# Designing a nanobody against a Cardiobacterium DUF4878 protein

Our target is a DUF4878 domain-containing protein from Cardiobacterium, possibly just one domain of it.

Target sequence: MKKLLLTFTAILASIAHAADSPKETAQTFFHELFAGDADKAAELIYLSPEVIQESAQQGIDEAMLKSQIIELITMRREQAVKEGSIPTAEVGDITYTSSDKTAAKVAITLKKPKSGKSGGESDTLDLIKTDKGWKINLQ

Starting nanobody, numbered sequentially along the chain: EVQLVESGGGLVQTGDSLRLSCAASGSIYWFKVVAWFRQAPGKQRELVARVFPDVPLYYADFAKVRFTISRDTAKQTVYLQMSSLRPEDTAVYYCAVDKRRRRYWGQGTQVTVSS

A model of the two together, with the target as the first chain:
Amino acid sequence: MKKLLLTFTAILASIAHAADSPKETAQTFFHELFAGDADKAAELIYLSPEVIQESAQQGIDEAMLKSQIIELITMRREQAVKEGSIPTAEVGDITYTSSDKTAAKVAITLKKPKSGKSGGESDTLDLIKTDKGWKINLQ
Amino acid sequence: EVQLVESGGGLVQTGDSLRLSCAASGSIYWFKVVAWFRQAPGKQRELVARVFPDVPLYYADFAKVRFTISRDTAKQTVYLQMSSLRPEDTAVYYCAVDKRRRRYWGQGTQVTVSS
């Protein structure tokens, strides 16, 4: 019981610190994205002022954009369930890309269960620090 | 890594329509800005349109009236619907995931518009 409780406490503490670092933000993002709350995953996606303004010129405000992102997450999960292959993310080392440490990139490896390949899909994820914490910068 | 596969190109006549498709792989492709580019013979590659996630963010002047970019959320596919095609639209058309410092390209699909 104590070991199990400490394990849960450590996991919750790690999740509670997601806004404090780019690595923890990326870990939380992929957890929420693949297995958690689509609303919380969408909240971690950066919407730049330029994208918000361009979308508004098309009659789509930020709330509608966020709703589209949530729908995309939900549909992606449904497809992964249909395929029997929800990915897991390994979040690697970070590199700050600005001198004031408000921009970063992080290495990621995405692995699917029962893949015939030994390696995962590798990519680099950009992050940006905002007034509301770190966000995933896909733009 | 995202893999992009374009399709739907071909030889057509002036005034015809074509729909190009960009299918992408990758677990986070859904959340990226996607663009169509084209490269005519002897010319530099030029931006045609951008979409995110389902909102057309940009069209080049030559595309504003005749081309429509869209995304099918169920199929993870981005389209470029081209209508009233002209010989000057002859080009290799590329889709791209438009990351700031790293852009991923498809192999391209040829569109040839004859007089």

The structures we discuss are modeled, so please take every effect on binding as a prediction rather than a measurement.

## 1. Positions 27 and 57

We begin with serine 27 to leucine in CDR1 and leucine 57 to proline in CDR2. Ser27 grazes the target's Leu110 and Glu121, and Leu57 rests against its Glu54.

What happens to predicted binding is that it goes down. The mutant has no convincing docked structure. Proline may constrain the loop awkwardly, but either replacement could be responsible, and the starting design remains our incumbent, the best so far.

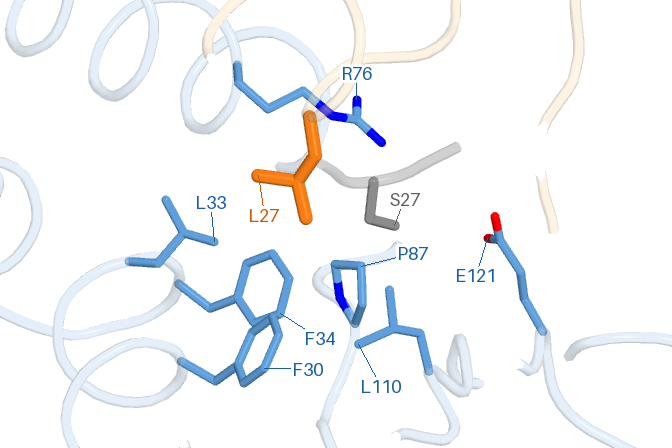
Serine 27 to leucine, overlaid on the earlier pose near the target's Leu110 and Glu121, with the old side chain gray, the new one orange and target residues blue. In every panel, a dashed line is a polar contact in that particular model; the text goes by what most predictions agree on, which may be fewer bonds.

## 2. Position 31

Next comes phenylalanine 31 to asparagine. This CDR1 ring sits among the target's Leu33, Ile45, Ile69, Ile73 and Leu138.

Following this replacement, predicted binding is reduced, and no reliable pose emerges. Those neighbors are all hydrophobic, so a polar amide would probably give up its water without finding hydrogen-bond partners in return.

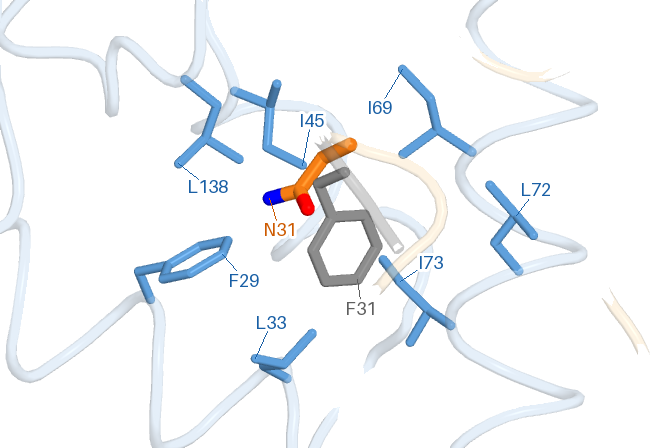
Phenylalanine 31 to asparagine, overlaid on the earlier pose near the target's Leu33, Ile45 and Leu138.

## 3. Positions 31 and 57

Now take phenylalanine 31 to tryptophan, in the same hydrophobic pocket, with leucine 57 to methionine, beside the target's Glu54.

Against the target, this form is predicted to perform worse than the incumbent. Its placement is uncertain. Tryptophan may be too bulky for the pocket, though methionine could share the blame.

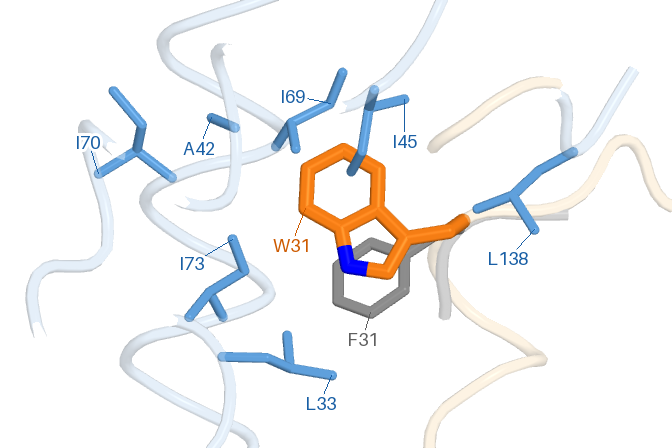
Phenylalanine 31 to tryptophan, overlaid on the earlier pose near the target's Ile45, Ile69 and Ile73.

## 4. Positions 54 and 56

In CDR2, we have aspartate 54 to histidine and proline 56 to methionine. The original residues only brush the target's Gln68 and Gln58, respectively.

What happens to modeled binding is that it drops, with no dependable pose. Such light contacts hardly explain that, although Pro56 may help hold the loop's shape.

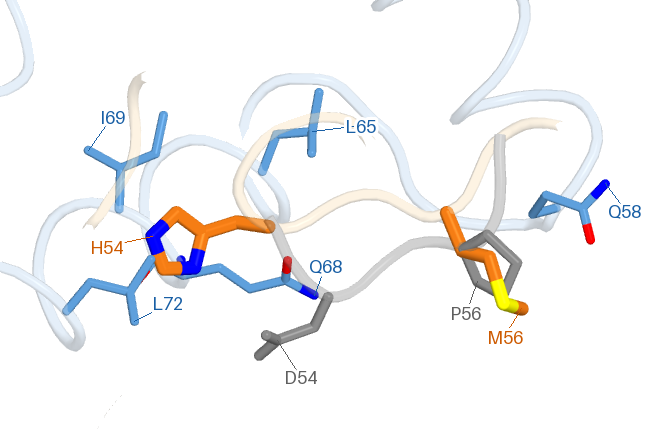
Aspartate 54 to histidine and proline 56 to methionine, overlaid on the earlier pose near the target's Gln58 and Gln68.

## 5. Position 31

Consider phenylalanine 31 to leucine, again in the pocket lined by the target's Leu33, Ile45, Ile69, Ile73 and Leu138.

Following this replacement, predicted binding is enhanced, and the mutant becomes the incumbent. Leu31 keeps only the target's Ile45 and Leu138, but look at its neighbors. The binder's Ser27 gains a backbone hydrogen bond to the target's Glu121, while Trp30 reaches the target's Leu33 and Val33 its Gln139. A smaller hydrophobic side chain may let the whole loop settle better.

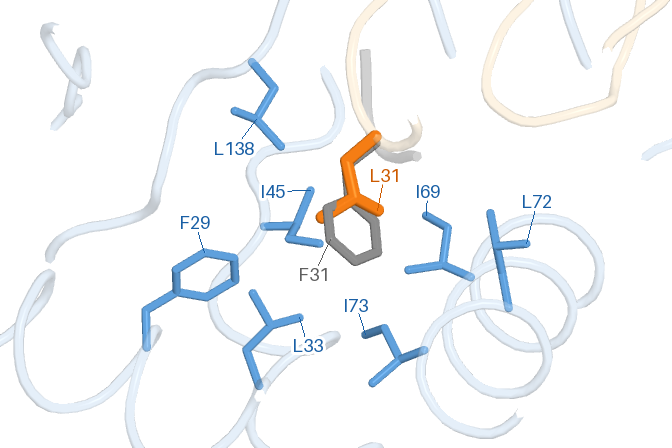
Phenylalanine 31 to leucine, with the target's Ile45, Ile69, Ile73 and Leu138.

## 6. Position 57

Here the replacement is leucine 57 to glycine. In the incumbent, this leucine lies against Val51, Glu54 and Ser55 on a target helix.

This form is predicted to perform far worse than the incumbent, and it finds no settled position. Glycine removes the side chain and loosens the backbone, and both could matter.

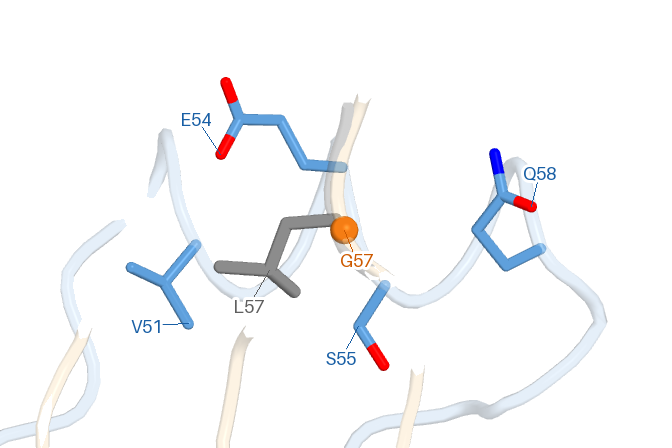
Leucine 57 to glycine, overlaid on the earlier pose near the target's Val51, Glu54 and Ser55.

## 7. Position 31

We turn to leucine 31 to valine, where the leucine touches the target's Ile45 and Leu138.

What happens to predicted binding is that it falls sharply, leaving no trustworthy pose. Valine is hydrophobic too, but it is shorter and branches next to the backbone. The pocket seems to select for reach and shape as well.

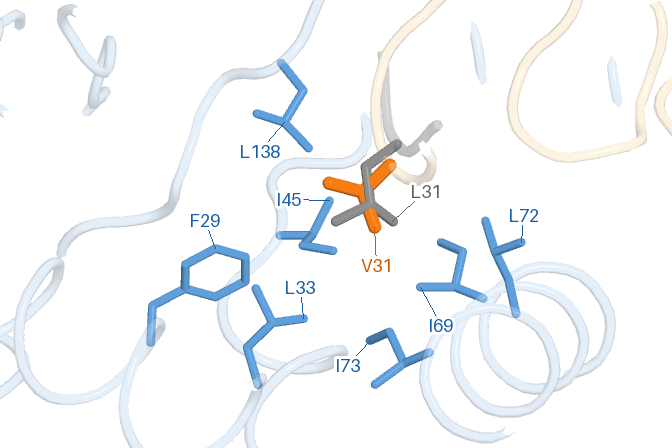
Leucine 31 to valine, with the target's Leu33, Ile45 and Leu138.

## 8. Positions 33 and 102

This mutant combines valine 33 to isoleucine in CDR1 with arginine 102 to leucine in CDR3. Val33 contacts the target's Gln139, and Arg102 skims its Thr124.

Following these replacements, predicted binding is essentially unaltered, so the incumbent stays. Ile33 keeps the Gln139 contact, and Leu102 has no lasting partner. The binder's Arg50 also loses a salt bridge to the target's Glu50, apparently at little net cost.

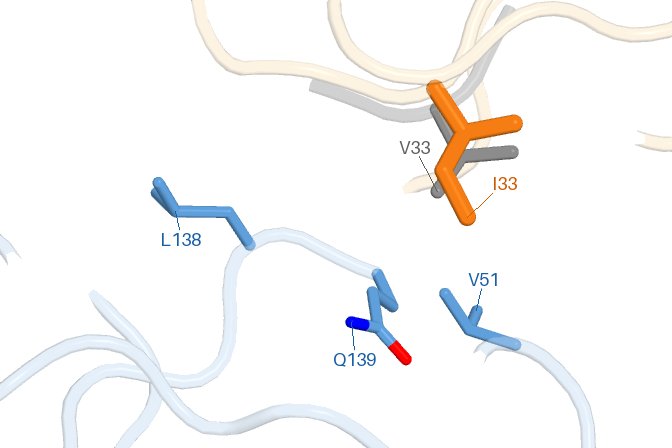
Valine 33 to isoleucine, with the target's Val51, Leu138 and Gln139.

## 9. Position 102

What about arginine 102 to phenylalanine, at that glancing contact with the target's Thr124?

This form is predicted to perform on a par with the incumbent, which we keep. The ring makes no persistent contact. Position 102 probably lies too far out for its chemistry to count for much.

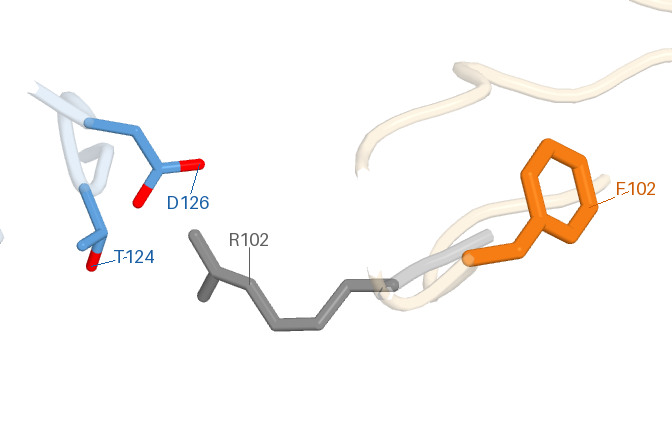
Arginine 102 to phenylalanine, with the target's Thr124 and Asp126.

## 10. Positions 33 and 55

Now valine 33 to isoleucine comes with valine 55 to serine. The first valine meets the target's Gln139, and the second, in CDR2, meets its Ser55 and Ile60.

What happens to computed binding is that it stays about where it was, and neither replacement is retained. Ile33 still touches Gln139. The new serine hydrogen-bonds to the target's Gln68, which the binder's Pro53 now also contacts, while the bridge from Arg50 to the target's Glu50 disappears. Gains and losses may simply cancel.

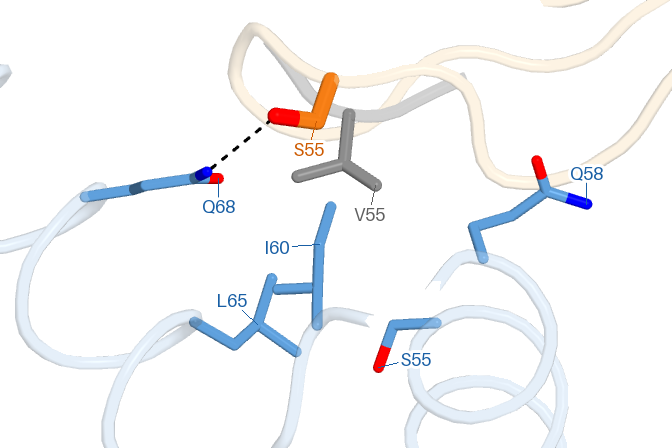
Valine 55 to serine, with the target's Ser55, Ile60 and Gln68.

## 11. Position 57

Take leucine 57 to methionine on its own, facing the target's Val51, Glu54 and Ser55.

Following this replacement, predicted binding is reduced. Met57 keeps only Val51. The binder's Val33 gains a backbone hydrogen bond with the target's Leu138, but Arg50 loses the target's Glu50. Leucine's branched tip probably covers this helix better than a slender, flexible chain does.

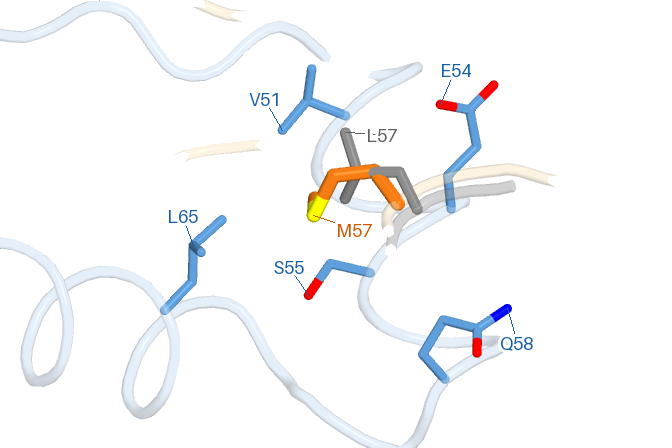
Leucine 57 to methionine, with the target's Val51, Glu54 and Ser55.

## 12. Positions 50 and 53

Still in CDR2, we have arginine 50 to serine and proline 53 to asparagine. Arg50 forms salt bridges with the target's Glu50 and Glu54, and Pro53 leans on its Ile69 and Leu72.

This form is predicted to perform much worse than the incumbent, with no credible pose. It removes a complementary charge and puts a polar group against hydrophobic residues, and we cannot separate those possible costs.

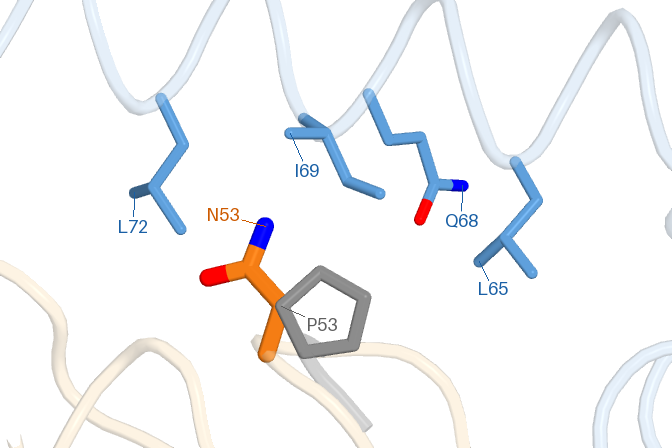
Proline 53 to asparagine, overlaid on the earlier pose near the target's Ile69 and Leu72.

## 13. Positions 50 and 52

Next, arginine 50 to tyrosine accompanies phenylalanine 52 to threonine. Arg50 pairs with the two target glutamates, while Phe52 nestles among the target's Leu47, Val51, Leu65 and Ile69.

What happens to predicted binding is that it drops steeply, and the docking becomes unreliable. Tyrosine cannot form salt bridges, and threonine is probably too small and polar for that patch. Either could be decisive.

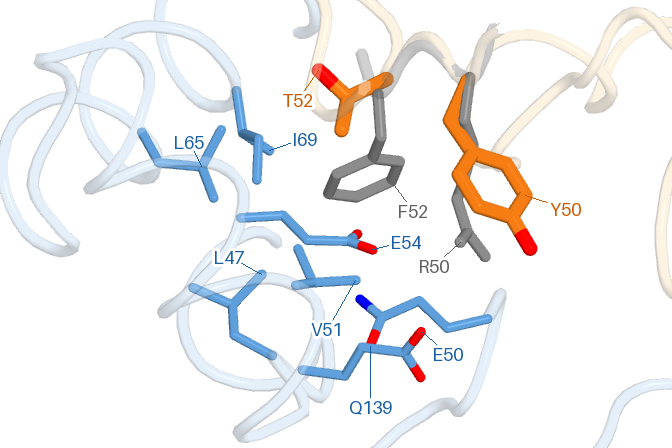
Arginine 50 to tyrosine and phenylalanine 52 to threonine, overlaid on the earlier pose near the target's Leu47, Glu54 and Leu65.

## 14. Positions 52 and 57

Here we pair phenylalanine 52 to methionine, in that same patch, with leucine 57 to arginine, over the target's Val51, Glu54 and Ser55.

Following these replacements, predicted binding is greatly reduced, and no clear pose survives. An arginine near Glu54 sounds attractive, but two long, flexible chains may poorly reproduce the packing of the originals.

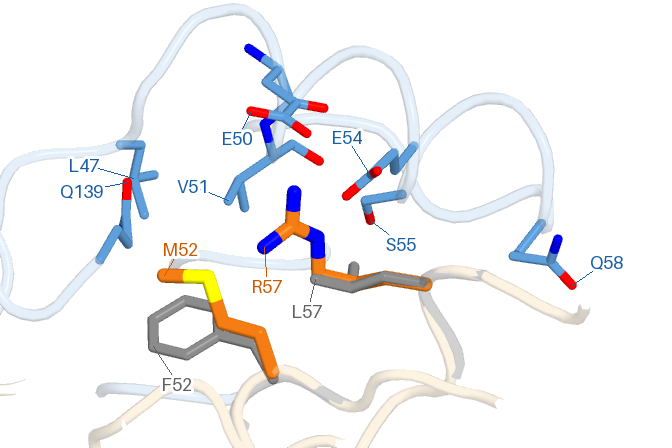
Phenylalanine 52 to methionine and leucine 57 to arginine, overlaid on the earlier pose near the target's Leu47, Val51 and Glu54.

## 15. Positions 32 and 98

Consider lysine 32 to arginine in CDR1 with aspartate 98 to lysine in CDR3. Lys32 forms a salt bridge with the target's Asp123 and touches its Leu138, while Asp98 grazes its Gln139.

This form is predicted to perform better than the incumbent, and takes its place. Arg32 keeps Leu138 but not the bridge, and Lys98 only brushes Leu138. The binder's Thr73 gains the target's Arg76, and Val55 loses the target's Ser55. The binder's Arg100 meets the target's Asp126, though it also approaches the like-charged Lys105. These contacts offer no clear explanation; added positive charge may suit the acidic target strand nearby.

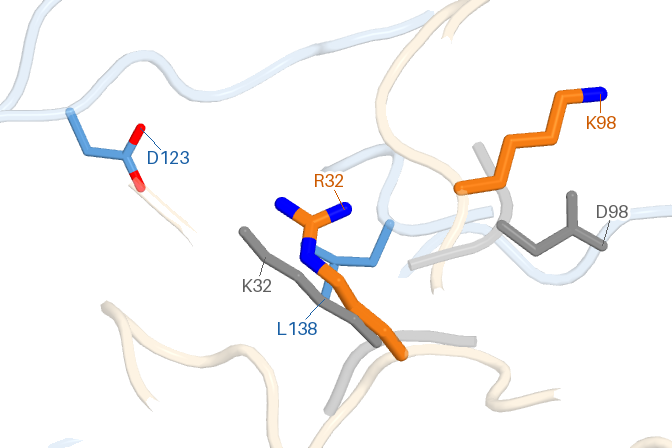
Lysine 32 to arginine and aspartate 98 to lysine, with the target's Asp123 and Leu138.

## 16. Positions 54 and 100

Now we have aspartate 54 to phenylalanine and arginine 100 to serine. Asp54 lightly contacts the target's Gln68. Arg100, in CDR3, lies against its Thr97 and Asp126, close to Lys105.

What happens to predicted binding is that it goes up, giving us a new incumbent. Phe54 rests on the target's Gln68 and Leu72, with a backbone hydrogen bond to Gln68. Ser100 hydrogen-bonds to Asp126 through both side chain and backbone. The binder's Leu31 gains the target's Leu33, while Thr73 loses the target's Arg76 and Lys99 loses a hydrogen bond to its Thr124 backbone. Added packing and relieved repulsion could both contribute.

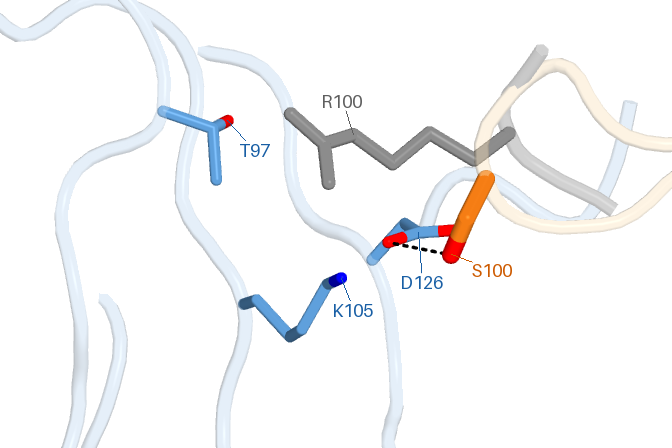
Arginine 100 to serine, with the target's Thr97, Lys105 and Asp126.

## 17. Positions 50 and 57

This mutant carries arginine 50 to histidine and leucine 57 to lysine. Arg50 bridges to the target's Glu54, and Leu57 covers its Val51, Glu54 and Ser55.

Following these replacements, predicted binding is severely reduced. His50 has no stable contact, and Lys57 merely skims the target's Glu54 and Gln58. CDR1 shifts too: Ile28 gains the target's Leu110 and Asp123, Leu31 trades the target's Leu33 and Ile45 for Phe29, and Arg32 loses its hold on Leu138. Weakening the CDR2 grip seems to unsettle the wider interface.

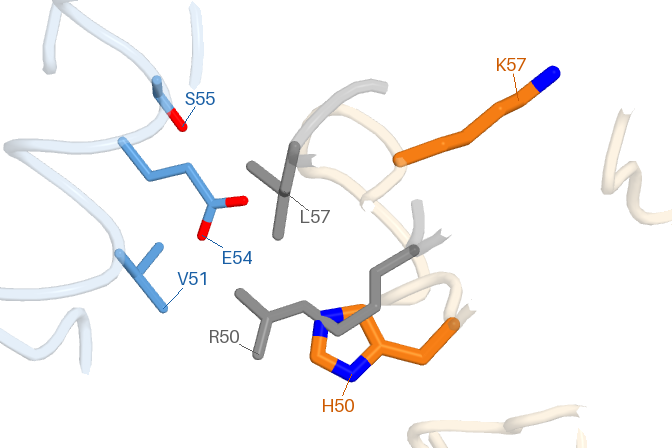
Arginine 50 to histidine and leucine 57 to lysine, with the target's Val51, Glu54 and Ser55.

## 18. Positions 52 and 53

We come to phenylalanine 52 to leucine with proline 53 to alanine. Phe52 touches the target's Leu47, Val51, Leu65 and Ile69, and Pro53 its Leu65, Gln68 and Ile69.

This form is predicted to perform better than the incumbent, and replaces it. Leu52 keeps only Leu65, while Ala53 meets Gln68, Ile69 and Leu72. The binder's Val55 exchanges the target's Gln58 for Leu65 and Gln68, and Leu31 reaches the target's Ile73. Together, the smaller nonpolar residues may let the loop fit more snugly against the helix.

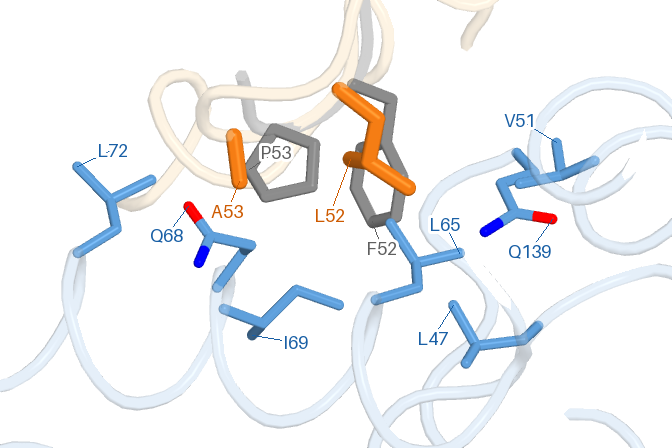
Phenylalanine 52 to leucine and proline 53 to alanine, with the target's Leu65, Gln68, Ile69 and Leu72.

## What this target wants

That last mutant is our best overall, with a confidently modeled interface and far better predicted binding than the start. It carries Leu31, Arg32, Leu52, Ala53, Phe54, Lys98 and Ser100.

Final sequence: EVQLVESGGGLVQTGDSLRLSCAASGSIYWLRVVAWFRQAPGKQRELVARVLAFVPLYYADFAKVRFTISRDTAKQTVYLQMSSLRPEDTAVYYCAVKKSRRRYWGQGTQVTVSS

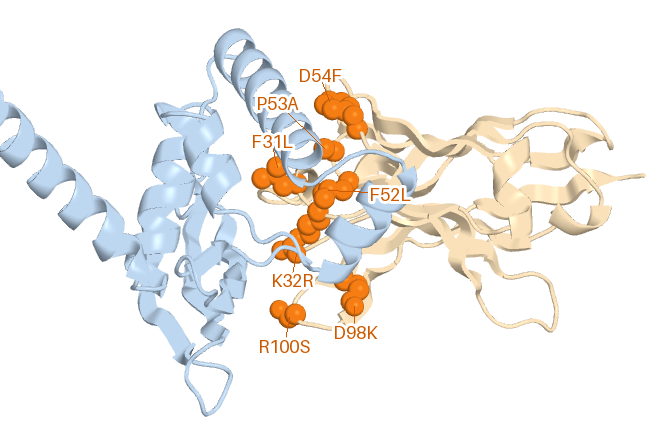
The final complex, with the target pale blue, the binder pale orange and side chains that differ from the start as orange spheres.

The predictions favor a hydrophobic center with a well-fitted shape. In CDR1, that means leucine at 31 against the target's Leu33, Ile45, Ile73 and Leu138, beside Trp30, which is never varied. In CDR2, they favor nonpolar Leu52, Ala53 and Phe54 along the target helix from Leu65 to Met75, with Leu57 covering the target's Val51, Glu54 and Ser55.

Around that center, they favor matched polar partners: the binder's Arg50 with the target's Glu54, Lys99 with its Asp123, and small, neutral Ser100 with its Lys105 and Asp126. Arg32 holds the target's Leu138. Remember that every retained replacement except Leu31 arrives in a pair, so individual credit is uncertain.

Binder positions 33, 55 and 102 tolerate the replacements tried, without predicted gain. The models argue against polar, shorter or much bulkier residues at 31, against replacing Leu57, and, though only from paired replacements, against losing Arg50 or making 52 or 53 polar.